# Mutating a nanobody against ATP synthase subunit F

The target is subunit F of the ATP synthase from Tissierellales, or possibly one domain of it: MISFAISRNRDVLRGLRLSGIDGVFCKDKNDLKTNFLETKEKKNIGLIILTEPDFNEIEEEVTKVKIKNSLPLIVTIPGINGLEDKNFILKYIKDSIGLKI

The starting binder is a 123-residue nanobody (VHH): EVQLVESGGGLVQAGGSLRLFCAASGFIVKLFNLSWLRQAPGKRREWVALIFEIGITNYADSVKDRFTISRDNAKNTVSLQMNSLKPEDTAIYFCARGPGFGPGSDGDDAKYWGQGTQVTVSS

The site has a strand and loop around target T76 and P78, flanked by two helical surfaces. One carries target F55, E59 and K66, and the other presents the aromatic rings of target F88 and Y92. At the start, binder N33 hydrogen bonds to target T76, binder R97 and E53 form salt bridges with target E59 and K66 respectively, and much of CDR2 lies along the aromatic surface.

Numbering is sequential along each chain and follows no antibody scheme. All structures and binding effects here are computational predictions, with no experimental measurement behind them. Each design is made from the baseline, meaning the best design so far, and its mutations are kept only if it comes out ahead.

1. G104E, in CDR3, comes out level with the starting design in the prediction. The glycine only grazes target N81 and E84, and the glutamate finds no lasting partner. Binder P99 also loses touch with target I77, at no evident cost. The starting design remains the baseline.

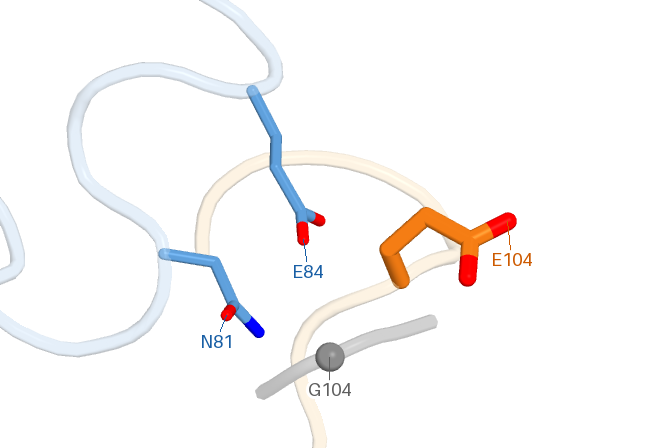
G104E near target N81 and E84, with the old side chain in gray, the new one in orange and target residues in blue. Only one of the repeated predictions is pictured each time, with dashes for its possible hydrogen bonds; the text goes by what most predictions agree on, which may be fewer bonds.

2. L31D and N33H in CDR1, together with F101V in CDR3, come out far behind in the prediction. In the baseline, the binder's L31 backbone hydrogen bonds to target K66, its N33 bonds to target T76, and its F101 rests against target P78 and F88. The mutant cannot be placed reliably on the target, so there are no new contacts to read. Disturbing the bonds to the strand is a plausible cause, but the three mutations cannot be separated.

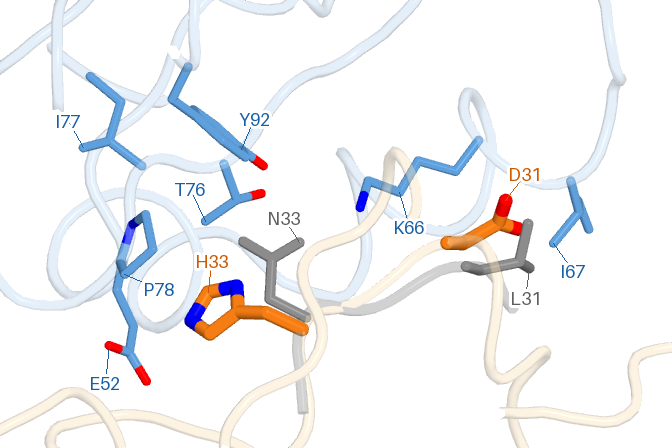
N33H and L31D, with target residues including E52, K66, I67 and T76.

3. Pairing F101L with G104N in CDR3 leaves the prediction essentially unchanged. The leucine gives up the ring's contacts with target P78 and F88, the asparagine engages nothing consistently, and binder P99 again parts from target I77. Apparently the ring at binder position 101 is dispensable in this setting. Neither mutation is kept.

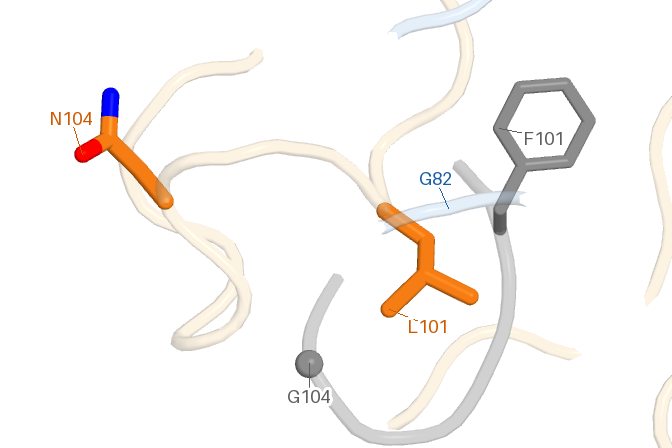
F101L and G104N near target G82, with the old binder laid onto the new pose.

4. N58F, in CDR2, comes out about even with the baseline. The asparagine lies against target F88, whereas the phenylalanine only brushes target Y92. A ring placed near an aromatic surface seems to add little unless it actually settles there.

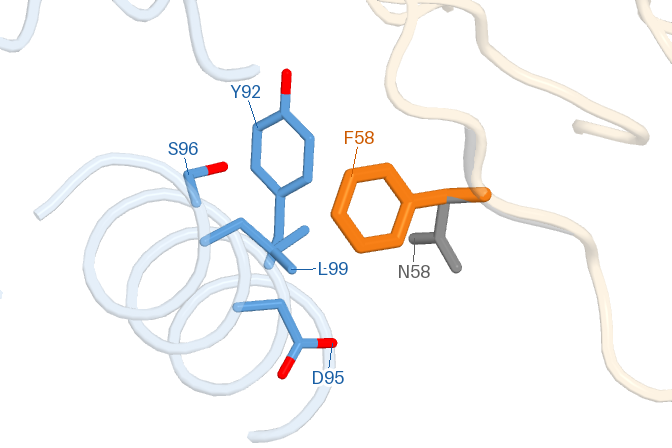
N58F with target Y92, D95, S96 and L99, the old binder superimposed on the new pose.

5. With I54F and I56G in CDR2, the design comes out far ahead in the prediction and becomes the baseline. Binder I54 touches target Y92, S96 and L99; after a shift in pose, F54 lies against target S96 and I97. Binder I56 leans on target D95, which the glycine hardly reaches. Meanwhile binder F52 picks up target D95 and S96, and binder P99 loses target I77. A larger ring beside a smaller neighbor may let CDR2 sit better along the helix, though neither mutation can be credited alone.

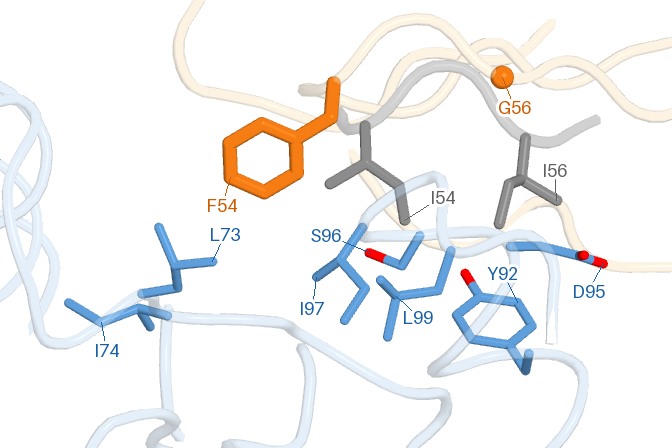
I54F and I56G among target residues including Y92, D95, S96, I97 and L99.

6. F52D, also in CDR2, falls far behind this new baseline in the prediction. The ring covers target Y92, D95 and S96, while the aspartate holds on to nothing. The pose moves, separating binder L50 from target Y92 and binder F54 from target I97. Loss of a broad nonpolar face is the likely problem, perhaps made worse by placing an acid near target D95.

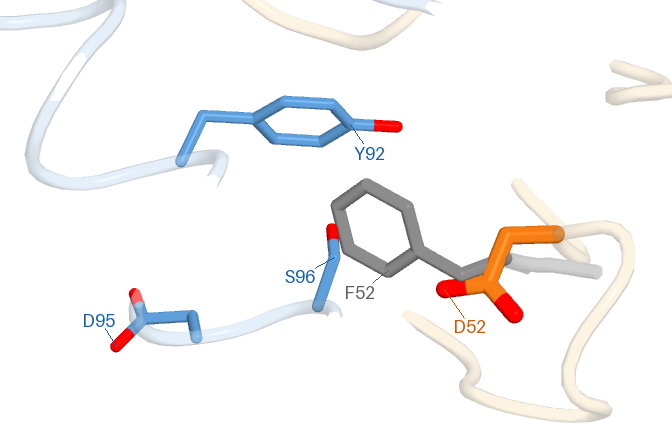
F52D opposite target Y92, D95 and S96.

7. K30R, in CDR1, comes out ahead in the prediction and is carried forward. The lysine has no stable partner, the arginine just reaches target I67, and nearby binder F32 gains contact with target T63. The charge is unchanged, so arginine's extra reach may help CDR1 settle on this helix, but such light contacts are only a partial explanation.

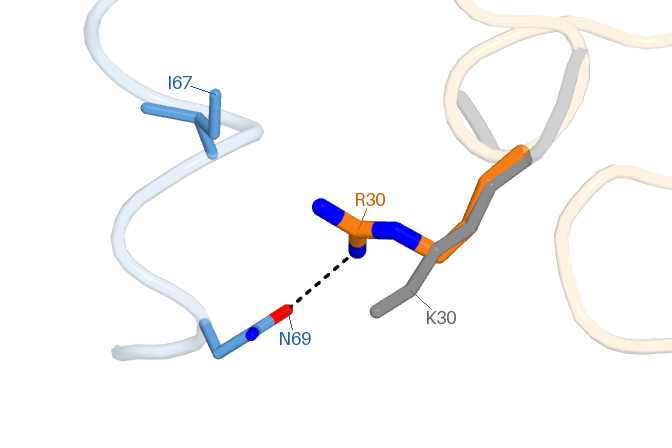
K30R beside target I67 and N69.

8. Shortening a CDR2 acid with E53D puts the design behind in the prediction. Both acids form a salt bridge with target K66, and the backbone of binder L31 gains a hydrogen bond to that lysine. However, binder F52 loses target D95, and binder R97 loses a hydrogen bond to target N56. The shorter side chain may keep its bridge at the expense of the fit elsewhere.

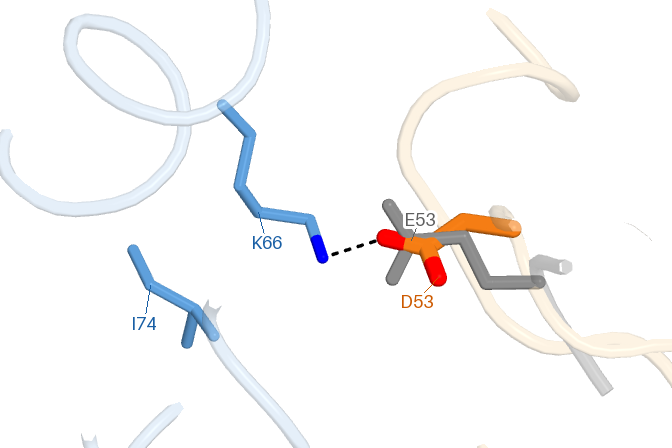
E53D with target K66 and I74.

9. P99A, in CDR3, comes out behind in the prediction. The proline sits against target E52 and P78, whereas the alanine only skims target E52. In this pose, the smaller residue probably leaves part of the central surface uncovered.

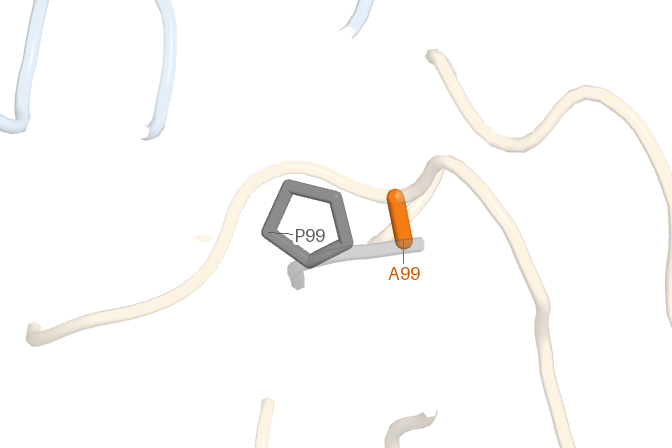
P99A, with the old binder laid onto the new pose and no target residue close enough to draw.

10. The combination of L31Q in CDR1 and F52R in CDR2 lands far behind in the prediction. The leucine's contacts with target T63, K66 and I67 give way to a backbone hydrogen bond to K66. The arginine still lies along target Y92 and D95 but misses S96. Binder F32 also loses target E59 and T63, and gains elsewhere, including a salt bridge from binder K111 to target E59, do not compensate. Both mutations replace a nonpolar side chain with a polar one, and either could be responsible.

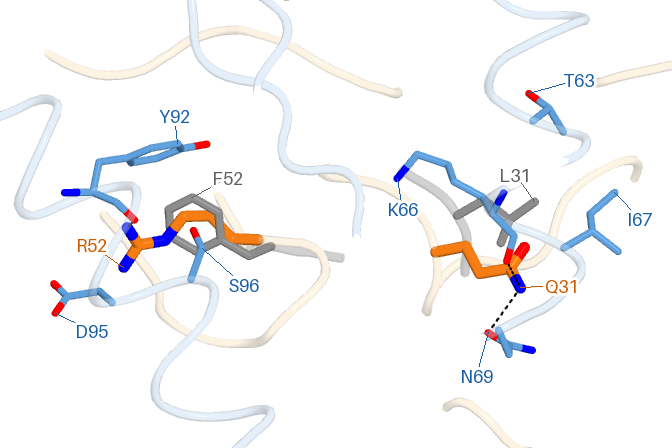
F52R and L31Q, with target residues including T63, K66, I67, Y92, D95 and S96.

11. S105F, in CDR3, comes out behind the baseline in the prediction. The serine makes no sustained contact, and the phenylalanine reaches target P78 and I80, while binder F32 loses target T63. Accommodating the ring may disturb CDR1, although the contacts do not settle the cause. A new hydrophobic contact is no guarantee of improvement.

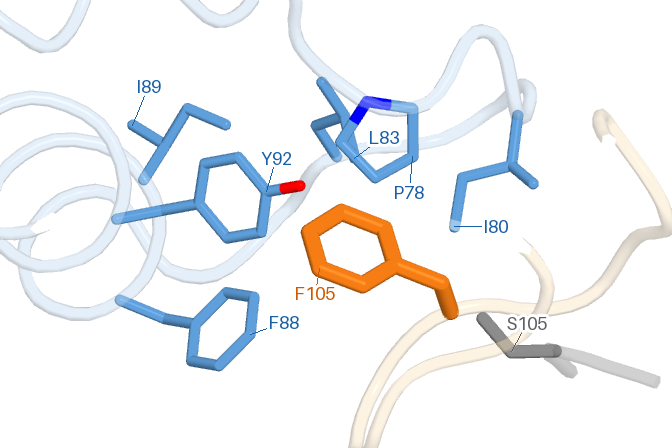
S105F with target residues including P78, I80 and F88, the old binder overlaid on the new pose.

12. For E53F, in CDR2, the prediction puts the design behind. The salt bridge to target K66 becomes a simple contact between ring and lysine. New hydrogen bonds, from the binder's L31 backbone to target K66 and from binder N33 to target E52, do not make up the difference. Taken with E53D, this suggests that both the charge and the length of glutamate matter.

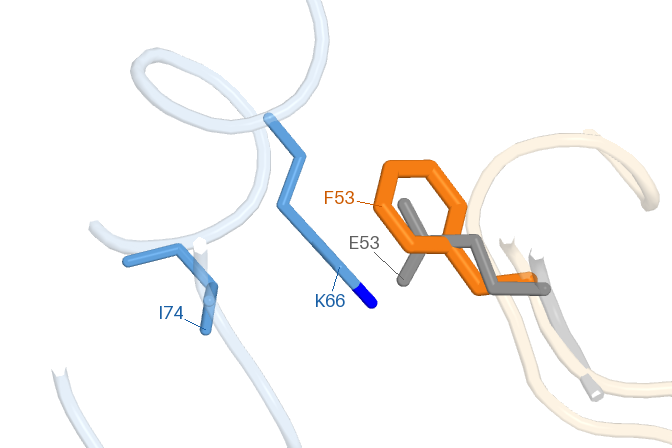
E53F next to target K66 and I74.

13. F52N, in CDR2, comes out far behind in the prediction. The asparagine hydrogen bonds to target S96 but gives up the ring's coverage of target Y92, D95 and S96. Binder N33 loses a bond to target T76, while binder F54 gains target V75 and the L31 backbone bonds to target K66. Since a neutral amide suffers much as aspartate does, the missing ring is a better explanation than charge alone.

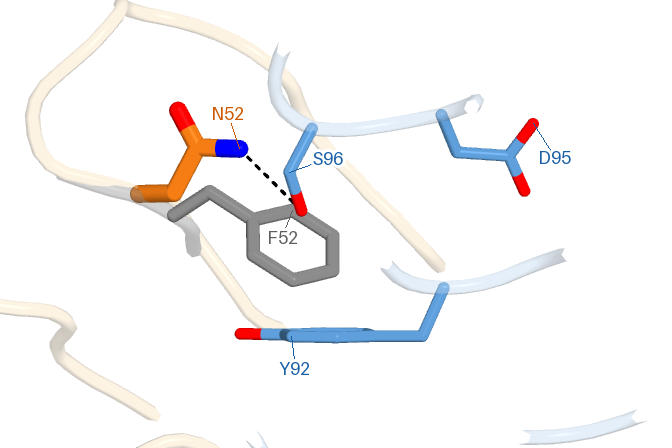
F52N facing target Y92, D95 and S96.

14. N58H in CDR2, with P99A and D109Y in CDR3, comes out ahead in the prediction, and all three join the baseline. The pose shifts. Binder residue 58 goes from grazing target D95 to resting on target F88. The alanine keeps the proline's contacts with target E52 and P78 and adds a backbone hydrogen bond to E52, plausibly through the amide hydrogen that proline lacks. The tyrosine gives up the aspartate's bond to the backbone of target G79 and finds no regular partner. Elsewhere, binder N33 gains bonds to target E52 and the T76 backbone, and binder F52 trades target D95 and S96 for F88. Because P99A alone comes out behind, its effect may depend on the new pose, or its companions may outweigh it.

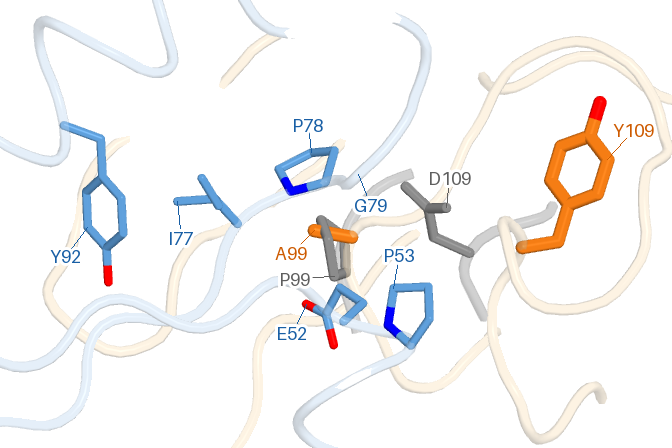
D109Y and P99A, with target residues including E52, P53, P78 and G79.

15. A99S, in CDR3, comes out level in the prediction, so alanine stays. The serine retains the backbone bond to target E52 and the contact with target P78, and adds a side-chain hydrogen bond to E52. Binder F101 also reaches target L83. The extra bond may only repay the cost of taking a hydroxyl out of water.

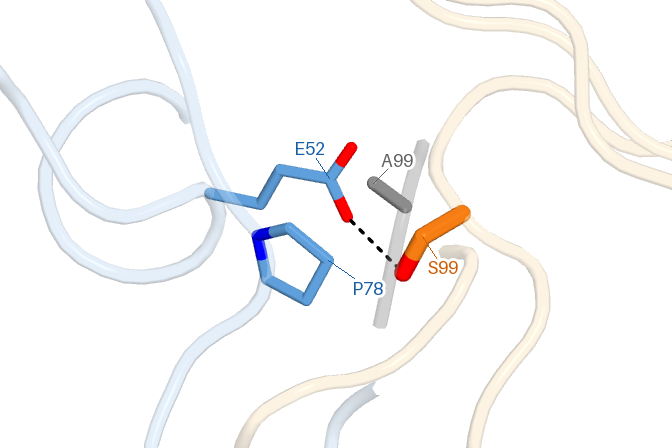
A99S beside target E52 and P78.

16. At the same position, A99L drops behind in the prediction. The leucine reaches target I77 and Y92 as well as E52 and P78, but the backbone bond to E52 disappears and the pose changes. Binder F52 leaves target F88 for S96, and binder F54 gains target I97 while losing both its contact and its backbone bond with target Y92. The added bulk appears to lever CDR2 away from the aromatic surface.

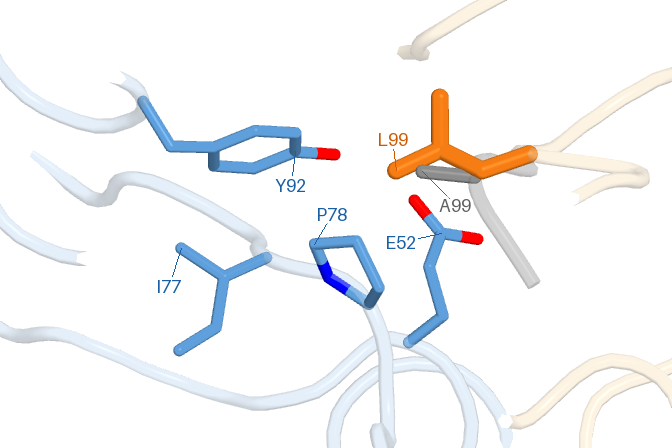
A99L among target E52, I77, P78 and Y92.

17. R97H, at the base of CDR3, comes out behind in the prediction. The arginine forms a salt bridge with target E59, while the histidine makes only glancing contact with target F55 and N56. Shorter and usually uncharged at neutral pH, histidine presumably cannot supply that pairing.

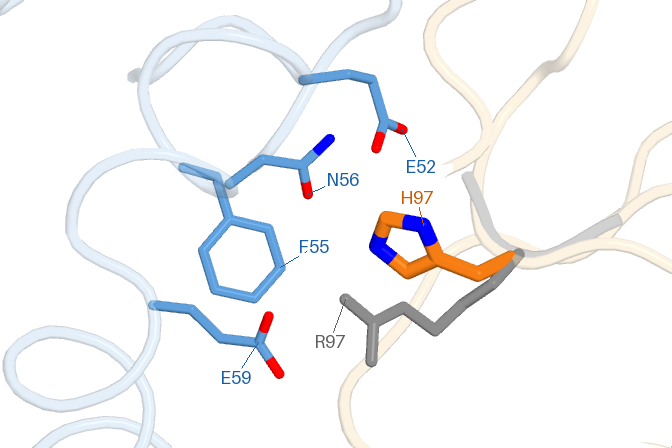
R97H with target E52, F55, N56 and E59.

18. Adding a methyl group to CDR2 with G56A brings the design out ahead in the prediction, making it the baseline. The glycine has no persistent contact, whereas the alanine rests against target Y92. This seems to fill a small gap, and to outweigh the loss of a hydrogen bond from binder N33 to target T76 and of packing between binder A99 and target E52.

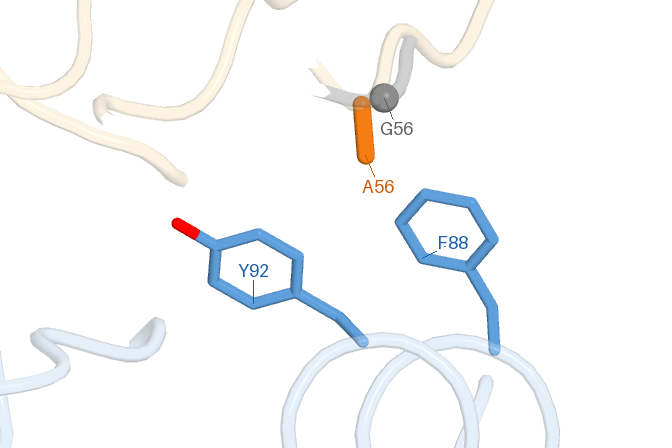
G56A near target F88 and Y92.

19. G107K, in CDR3, is on a par with the baseline in the prediction and is not kept. The glycine lightly touches target P53, and the lysine lies against target I80. Binder D108 also meets target I80, and the backbone of binder F101 bonds to target N81. As with S105F, extra contact along this target loop brings no predicted benefit.

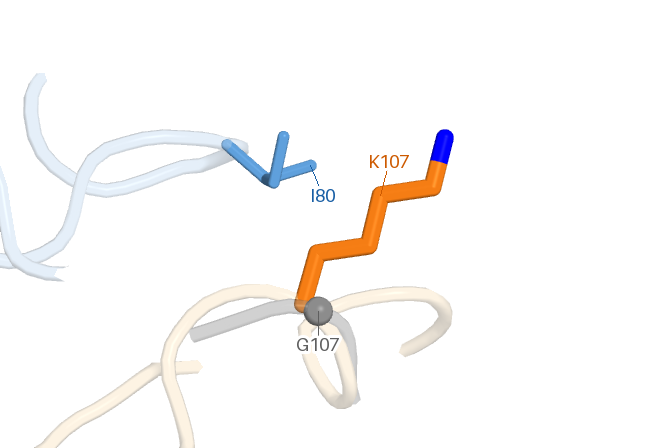
G107K beside target I80.

The best design overall is design 18, which carries K30R, I54F, I56A, N58H, P99A and D109Y. It comes out far ahead of the start in the prediction, and its interface is modelled with confidence.

Its sequence is: EVQLVESGGGLVQAGGSLRLFCAASGFIVRLFNLSWLRQAPGKRREWVALIFEFGATHYADSVKDRFTISRDNAKNTVSLQMNSLKPEDTAIYFCARGAGFGPGSDGDYAKYWGQGTQVTVSS

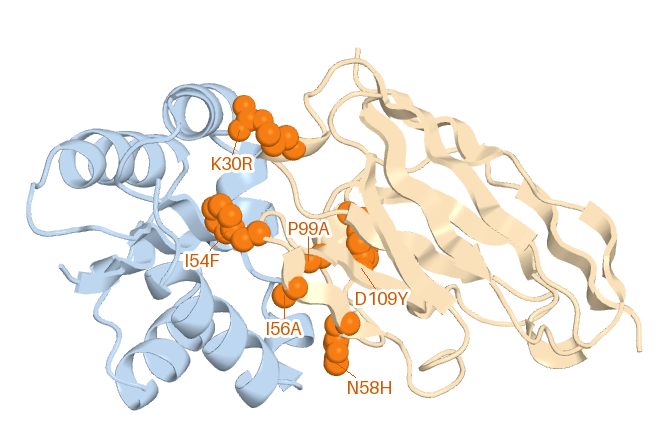
The whole final complex, with the target in pale blue, the binder in pale orange and the side chains that differ from the start as orange spheres.

On the helical surface around target F88 and Y92, the predictions favor an aromatic CDR2. Binder F52, which ends up against target P78, F88 and Y92, has the clearest support, since every design with a polar or charged replacement falls far behind. Binder F54 covers target V75, Y92 and L99, and H58 meets target F88 and hydrogen bonds to D85, though both arrive alongside other mutations. At binder position 56, a small side chain that reaches target Y92 is favored over glycine.

On the other helical surface, the predictions favor long, complementary charges: binder E53 for target K66, and binder R97 for target E59. Arginine is preferred to lysine at binder position 30, where it hydrogen bonds to target N69 in the final model. Binder L31 and F32 supply nonpolar contact along the same helix, although neither is tested alone.

In the center, the favored design offers target E52 hydrogen bonds from binder N33, which also bonds to the backbone of target T76, and from the backbone of binder residue 99, where alanine and serine do about equally well in the final pose. The predictions argue against polar replacements at binder position 52, shortening or removing the charged side chains at 53 and 97, and adding bulk at 99 or 105. They show little to gain from the substitutions tried at binder positions 104 and 107.